Student: A helical tyrosine in this site meets both chains of an antibody Fv. It belongs to the target, a bacterial non-canonical purine NTP pyrophosphatase.

The target sequence is: MTNIVYATTNQGKFSEVQKLFAGHNMTIHSVAEYNVNIDVDETGTTLEENAILKAEAYRDAIRGDVIVLGDDTGVEIDALGGEPGIKVRRWKGYKMTDKEIITYAMKRLKDVPENKRTAQFRTVIAVAKRGVATRTFSGILPGRIVAEPHKYREEGLPFQPLFFATEYNQMLYQIHTLPMSEKLAQNIITHRERAVISAIPYLMSVI

The starting Fv is: VH: QVQLVQSGAEVKKPGASVKVSCKAFGYTFTEYIMHWVRQAPGQGLEWVGWINANNGNTNYAQKFQGRVTMTRDTSISTAYMELSRLRSDDTAVYYCARNRQDSFDLLIWGQGTMVTVSS VL: DIQMTQSPSSVSASVGDRVTIACRASESVNVLLNWYQQRPGKAPQLLIYAAQDLESGVPSRFSGSGSGTDFTLTINSLQPEDFATYYCQQMKGLKLTFGGGTKLEIK

Structure prediction before any mutation:
Amino acid sequence: MTNIVYATTNQGKFSEVQKLFAGHNMTIHSVAEYNVNIDVDETGTTLEENAILKAEAYRDAIRGDVIVLGDDTGVEIDALGGEPGIKVRRWKGYKMTDKEIITYAMKRLKDVPENKRTAQFRTVIAVAKRGVATRTFSGILPGRIVAEPHKYREEGLPFQPLFFATEYNQMLYQIHTLPMSEKLAQNIITHRERAVISAIPYLMSVI
Amino acid sequence: QVQLVQSGAEVKKPGASVKVSCKAFGYTFTEYIMHWVRQAPGQGLEWVGWINANNGNTNYAQKFQGRVTMTRDTSISTAYMELSRLRSDDTAVYYCARNRQDSFDLLIWGQGTMVTVSS
Amino acid sequence: DIQMTQSPSSVSASVGDRVTIACRASESVNVLLNWYQQRPGKAPQLLIYAAQDLESGVPSRFSGSGSGTDFTLTINSLQPEDFATYYCQQMKGLKLTFGGGTKLEIK
């Protein structure tokens, strides 16, 4: 049976996927188990390209027959033609602070009516196996960008005070602060979880 | 105009149940969460729970878990709170309240429904 | 659950006085803290949201401050209509909690 390896060093991402796999009688392995020390240069122009680059780099670095999951996440605002996409931190072409990103989002949307500020978080999972073309699976959390930012701030997470998840009638900062048990009780399924769920039938077919 | 209109006062005996309604006007009912807050005579505010009008998901204060049921009927923009196995310390005014969409500050309040539990 | 401790439980003051009411959370709630005014026989009314932002129509003599665990509501130059009960409320978790209230009475 071929091992499935998640190419992330983020323990939160790994734990989320691990719990999801356990619910489907599947096992996910950490990249840490394989003593791989690589630096993946994410030079893609799309979420798909970056996810593929990460998955394939780790697949190639791990000895033996493994299936590797790579991921990339972005924010896509419809009125801005899908901006910022992959470029949240570098939306204006340079590394921006959280305050700069929030201010810029409001500036770019100032003439967009609230009901036209539709947006989504999107995660792409790439599944890489030797001898098989890498496949991608997408998951979205649909919502909109609010007219006035909430005052909530968490370093590194500039869209938390901006993004309203319409399915749940809750802001992203409210969802993000929930413990896993509460997310499960409310049937809150993240964009990452949706991407992984969509990949599971394919994963079962290639293990 | 945004407004919440609650059902009238109720007098109940211990052991009975009560169901309070809250009809919403002037906004898209399914885009918000409806909260329920109670206040016993001379006491402070106590959050009972909320219902997401869009999907029907609920969250209850631990104190009420197992005795409260919140529902909604989206066709008539109405939220309901049912409290079972009533006891005298459930005597209170029960409010529905709607949050501001981007946060759980309780912006719009109903007029309150007095529920009296006495033998 | 996040516990909210409000102090004092009551205060007597005169028209024109400055009053400060404190609210403490059992863990950080960031700025996810609201203040309500309740006049006798009426439903509560939102005064302040996000710890310091005045709701539309609230007089500027009201102000809120704080973040994390410690918050204050200040009323400058009390008016007759300000004699009411005041509640803080946190919204960080799925389950909301109110402080015990502060009754502001005329001296």

How do they fit together?

Tutor: That tyrosine is target Y173, where the heavy chain (HC) and light chain (LC) converge. HC also reaches target N169 and Q186, while LC covers the target loop around K151. Numbering is sequential along each chain, not by an antibody scheme. All structures here are computational predictions, and the outcomes are calculated from their interfaces rather than measured.

Student: What does HC W50N do in CDR-H2?

Tutor: It scores far below the start, our initial baseline. Tryptophan rests against target Q186, and the small, polar asparagine probably cannot supply that broad surface. The variant has no reliable predicted placement, so its contacts are unknown.

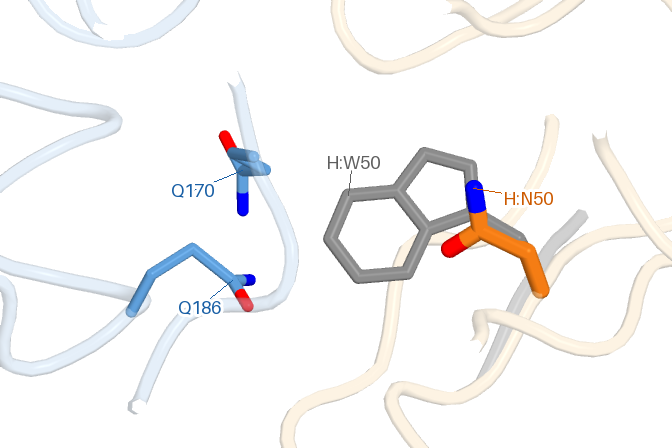
HC W50N with target Q170 and Q186, showing the old side chain in gray, the new in orange and target residues in blue. In every panel, a dashed line is a polar contact in that particular model; the text goes by what most predictions agree on, which may be fewer bonds.

Student: And HC Y32G, in CDR-H1?

Tutor: Computed binding goes down. Tyrosine only grazes target N169, yet with glycine the binding arrangement becomes uncertain. The ring may support its own loop.

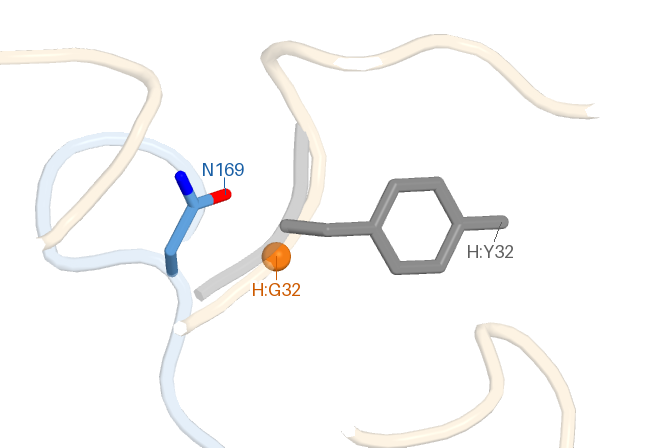
HC Y32G beside target N169.

Student: What about HC N54S, in CDR-H2?

Tutor: It comes out far behind in the prediction. Asparagine lightly brushes target T166, E167 and N169, and the shorter serine yields no dependable model. Such faint contacts don't explain so large a loss.

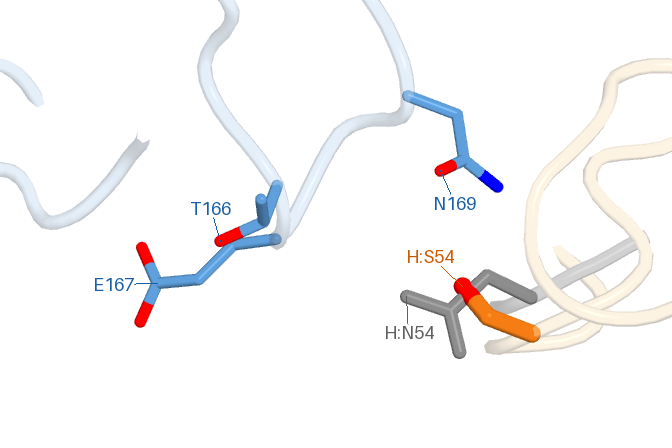
HC N54S with target T166, E167 and N169.

Student: How does LC M91Y fare in CDR-L3?

Tutor: Computed binding goes up sharply, making this the baseline. Methionine lies against target Y173. Tyrosine keeps that packing and adds hydrogen bonds to target H150 and Y173, while LC L94 gains contact with target Q174. A ring bearing a hydroxyl seems well suited to those polar aromatic neighbours.

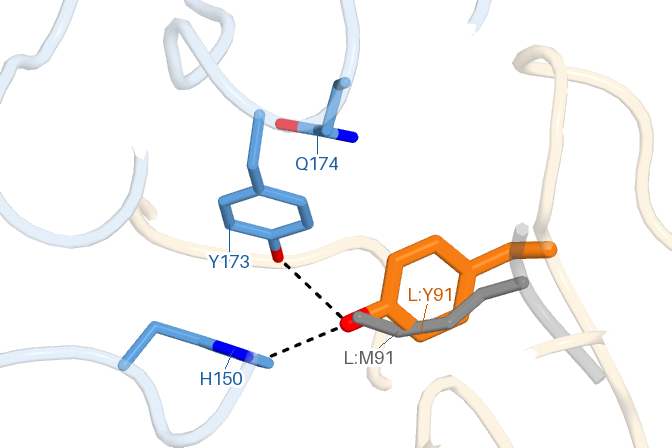
LC M91Y among target H150, Y173 and Q174.

Student: What happens with LC L32F, in CDR-L1?

Tutor: It scores far below the baseline. Phenylalanine retains leucine's contacts with target Y152 and Y173 and reaches T177, and HC N54 gains a hydrogen bond to the target backbone. However, LC V31 loses its packing against target K151, so the larger ring may disturb the local fit.

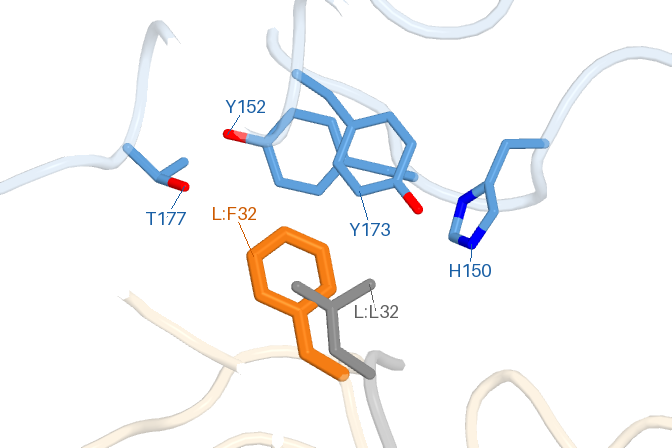
LC L32F with target H150, Y152, Y173 and T177.

Student: And next door, LC V31I?

Tutor: The prediction is about level, so valine stays. Isoleucine adds target Y152 to the K151 contact. Gains elsewhere may be offset by losses, including the hydrogen bond from LC Y91 to target H150.

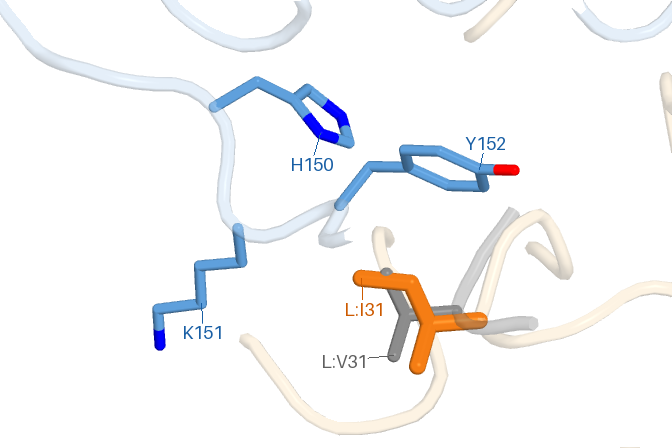
LC V31I near target H150, K151 and Y152.

Student: What does LC G93Y do in CDR-L3?

Tutor: Computed binding holds roughly steady, and glycine is kept. It skims target T177, L178 and E182, whereas tyrosine leans on T177 and P179. Meanwhile HC N52 loses packing against target N169, perhaps cancelling any benefit.

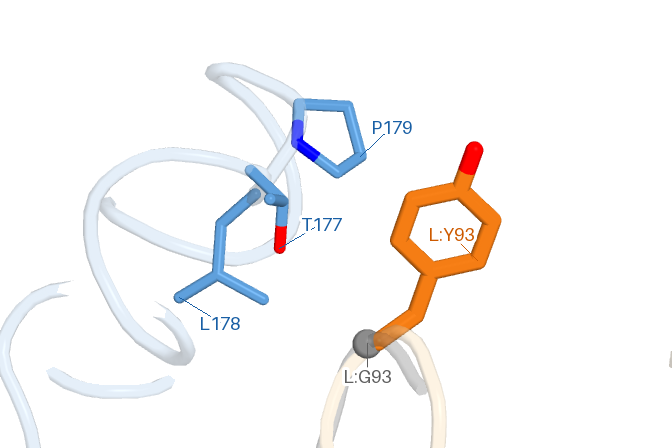
LC G93Y with target T177, L178 and P179.

Student: How about HC Q101A, in CDR-H3?

Tutor: That replacement is expected to hurt. Glutamine hydrogen-bonds to target R144 and sits against F164. Alanine hardly reaches either, which likely explains the drop.

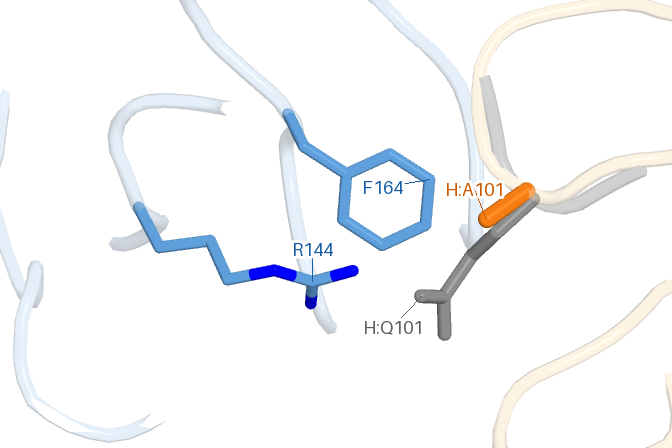
HC Q101A beside target R144 and F164.

Student: And its neighbour, HC D102Y?

Tutor: It comes out ahead in the prediction and joins LC M91Y in the baseline. Aspartate contacts target M171, and its backbone hydrogen-bonds to target Y173. Tyrosine preserves this, lies against target E114, R144, V146 and F164, and hydrogen-bonds to E114 and R144. HC Q101 gives up its own hold on target R144 and F164. The gain could reflect the new contacts or the removal of a charge from partly hydrophobic surroundings.

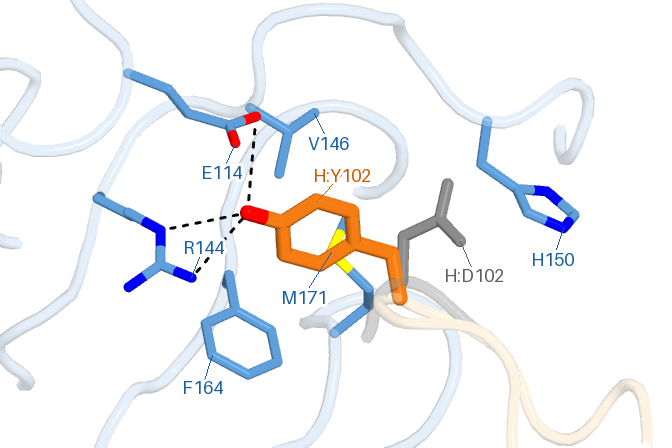
HC D102Y among target E114, R144, V146, H150, F164 and M171.

Student: What follows from LC Y91G?

Tutor: The variant scores below the new baseline. Glycine makes no lasting target contact, giving up the ring packing and the hydrogen bonds to target H150 and Y173. Other contacts shift both ways, apparently without compensating.

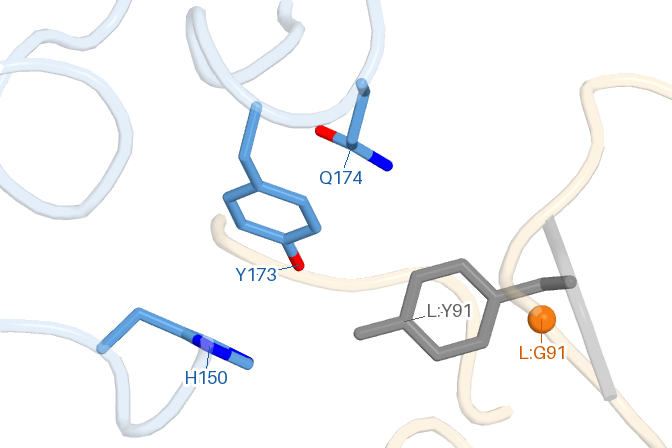
LC Y91G with target H150, Y173 and Q174.

Student: What about LC Q52D, in CDR-L2?

Tutor: It roughly ties with the baseline and is left out. Glutamine has no persistent contact, while aspartate forms a salt bridge with target K151. LC D53 already pairs with that lysine and now loses its packing there, so another acid may be redundant.

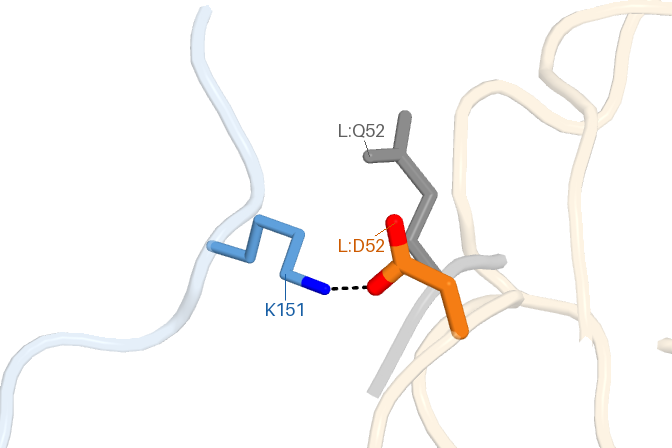
LC Q52D beside target K151.

Student: How does HC F104L fare in CDR-H3?

Tutor: Computed binding goes down. In this baseline, phenylalanine only brushes target Q174, and leucine is similarly tenuous at Q170 and Q174. HC Y102 loses packing against target R144, but that also happens with the neutral LC Q52D, so the cause is unclear.

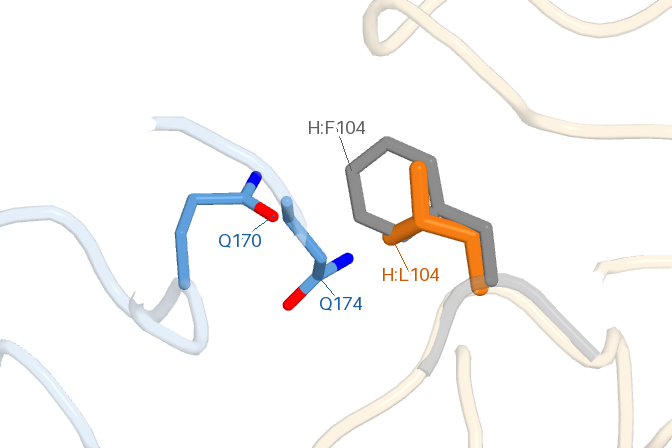
HC F104L near target Q170 and Q174.

Student: And LC L32A?

Tutor: It falls far behind in the prediction. Leucine spans target Y152 and Y173, and alanine is probably too short to do so, though the variant cannot be positioned reliably enough to tell.

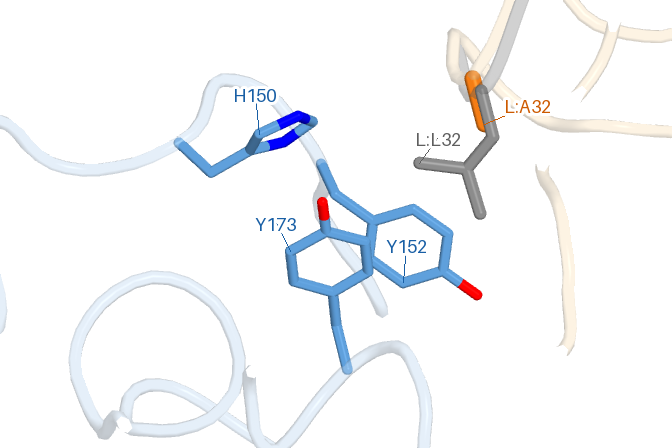
LC L32A with target H150, Y152 and Y173.

Student: What does LC G93Y do now that HC Y102 is present?

Tutor: It again scores about the same, and glycine remains. Tyrosine now settles against target L178 and P179 in place of glycine's glancing contacts. Covering more of this patch seems to add little.

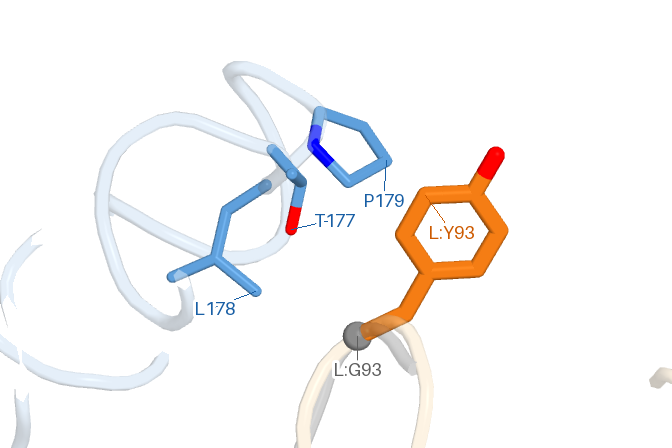
LC G93Y beside target T177, L178 and P179.

Student: What about HC Y32L?

Tutor: This replacement is expected to hurt. Leucine, like tyrosine, scarcely meets target N169, so the contacts offer no explanation. Taken with the glycine variant, it suggests a structural role for tyrosine that an aliphatic side chain cannot fill.

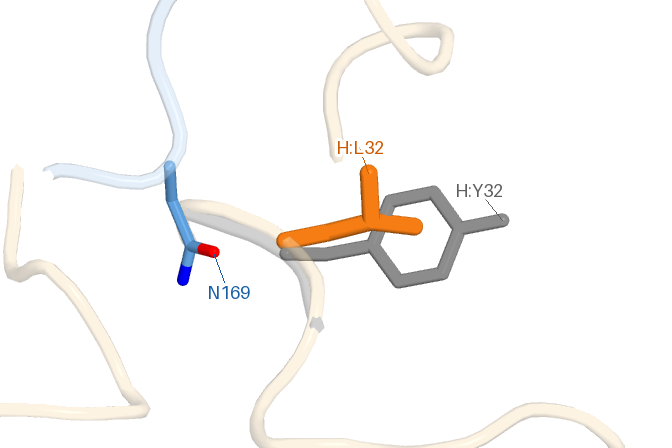
HC Y32L near target N169.

Student: And HC Y102G?

Tutor: Computed binding is essentially unchanged, and the baseline keeps tyrosine. Glycine loses all the side-chain contacts but retains the backbone hydrogen bond to target Y173, while HC Q101 regains target R144 and F164. Since glycine matches tyrosine, the earlier gain may owe more to removing aspartate than to adding the ring.

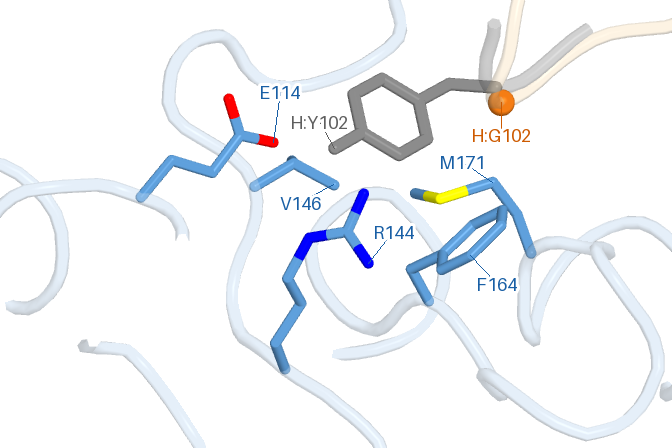
HC Y102G among target E114, R144, V146, F164 and M171.

Student: How does LC L32N come out?

Tutor: Far behind in the prediction. Asparagine is close to leucine in size but polar, and trades firm packing against target Y152 and Y173 for faint contact with them and H150. LC Y91 also loses its hydrogen bond to target Y173. Alongside the alanine and phenylalanine variants, this suggests that both shape and hydrophobicity matter here.

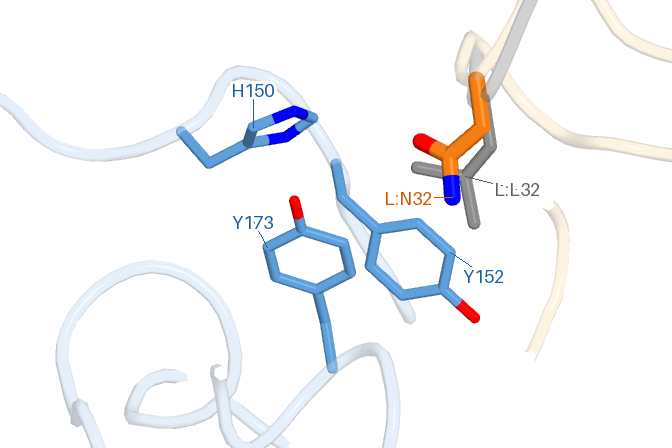
LC L32N with target H150, Y152 and Y173.

Student: Which design is best overall?

Tutor: The baseline carrying LC M91Y/HC D102Y, which scores far above the start and has a confidently modelled interface.

Its sequence is: VH: QVQLVQSGAEVKKPGASVKVSCKAFGYTFTEYIMHWVRQAPGQGLEWVGWINANNGNTNYAQKFQGRVTMTRDTSISTAYMELSRLRSDDTAVYYCARNRQYSFDLLIWGQGTMVTVSS VL: DIQMTQSPSSVSASVGDRVTIACRASESVNVLLNWYQQRPGKAPQLLIYAAQDLESGVPSRFSGSGSGTDFTLTINSLQPEDFATYYCQQYKGLKLTFGGGTKLEIK

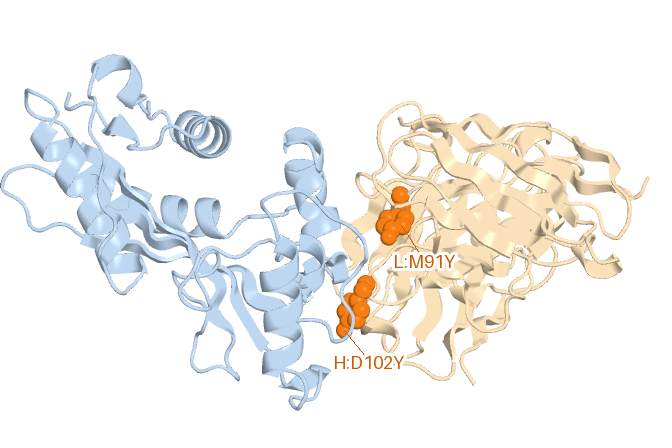
The whole final complex, with the target in pale blue, the binder in pale orange and the side chains of LC M91Y/HC D102Y as orange spheres.

Student: So what does this target want from a binder?

Tutor: The predictions favor a close fit around target Y173. That means a medium-sized hydrophobic leucine at LC 32, touching target Y152 and Y173, and a tyrosine at LC 91 that can both pack there and hydrogen-bond to target H150 and Y173. At HC 102 they favor tyrosine over aspartate, with glycine doing about as well as tyrosine. Target R144 and F164 appear to need a partner, which either HC Q101 or HC Y102 can supply.

They also favor keeping the broad ring of HC W50 against target Q186, along with HC Y32, N54 and F104, whose sparse contacts understate their predicted importance. Extra bulk at LC 31 or LC 93, or another acid beside target K151, brings no clear computed gain. The replacements to avoid are those that shrink the HC aromatics at 32, 50 and 104, shorten HC N54, strip the ring from LC Y91, or make LC L32 smaller, bulkier or polar.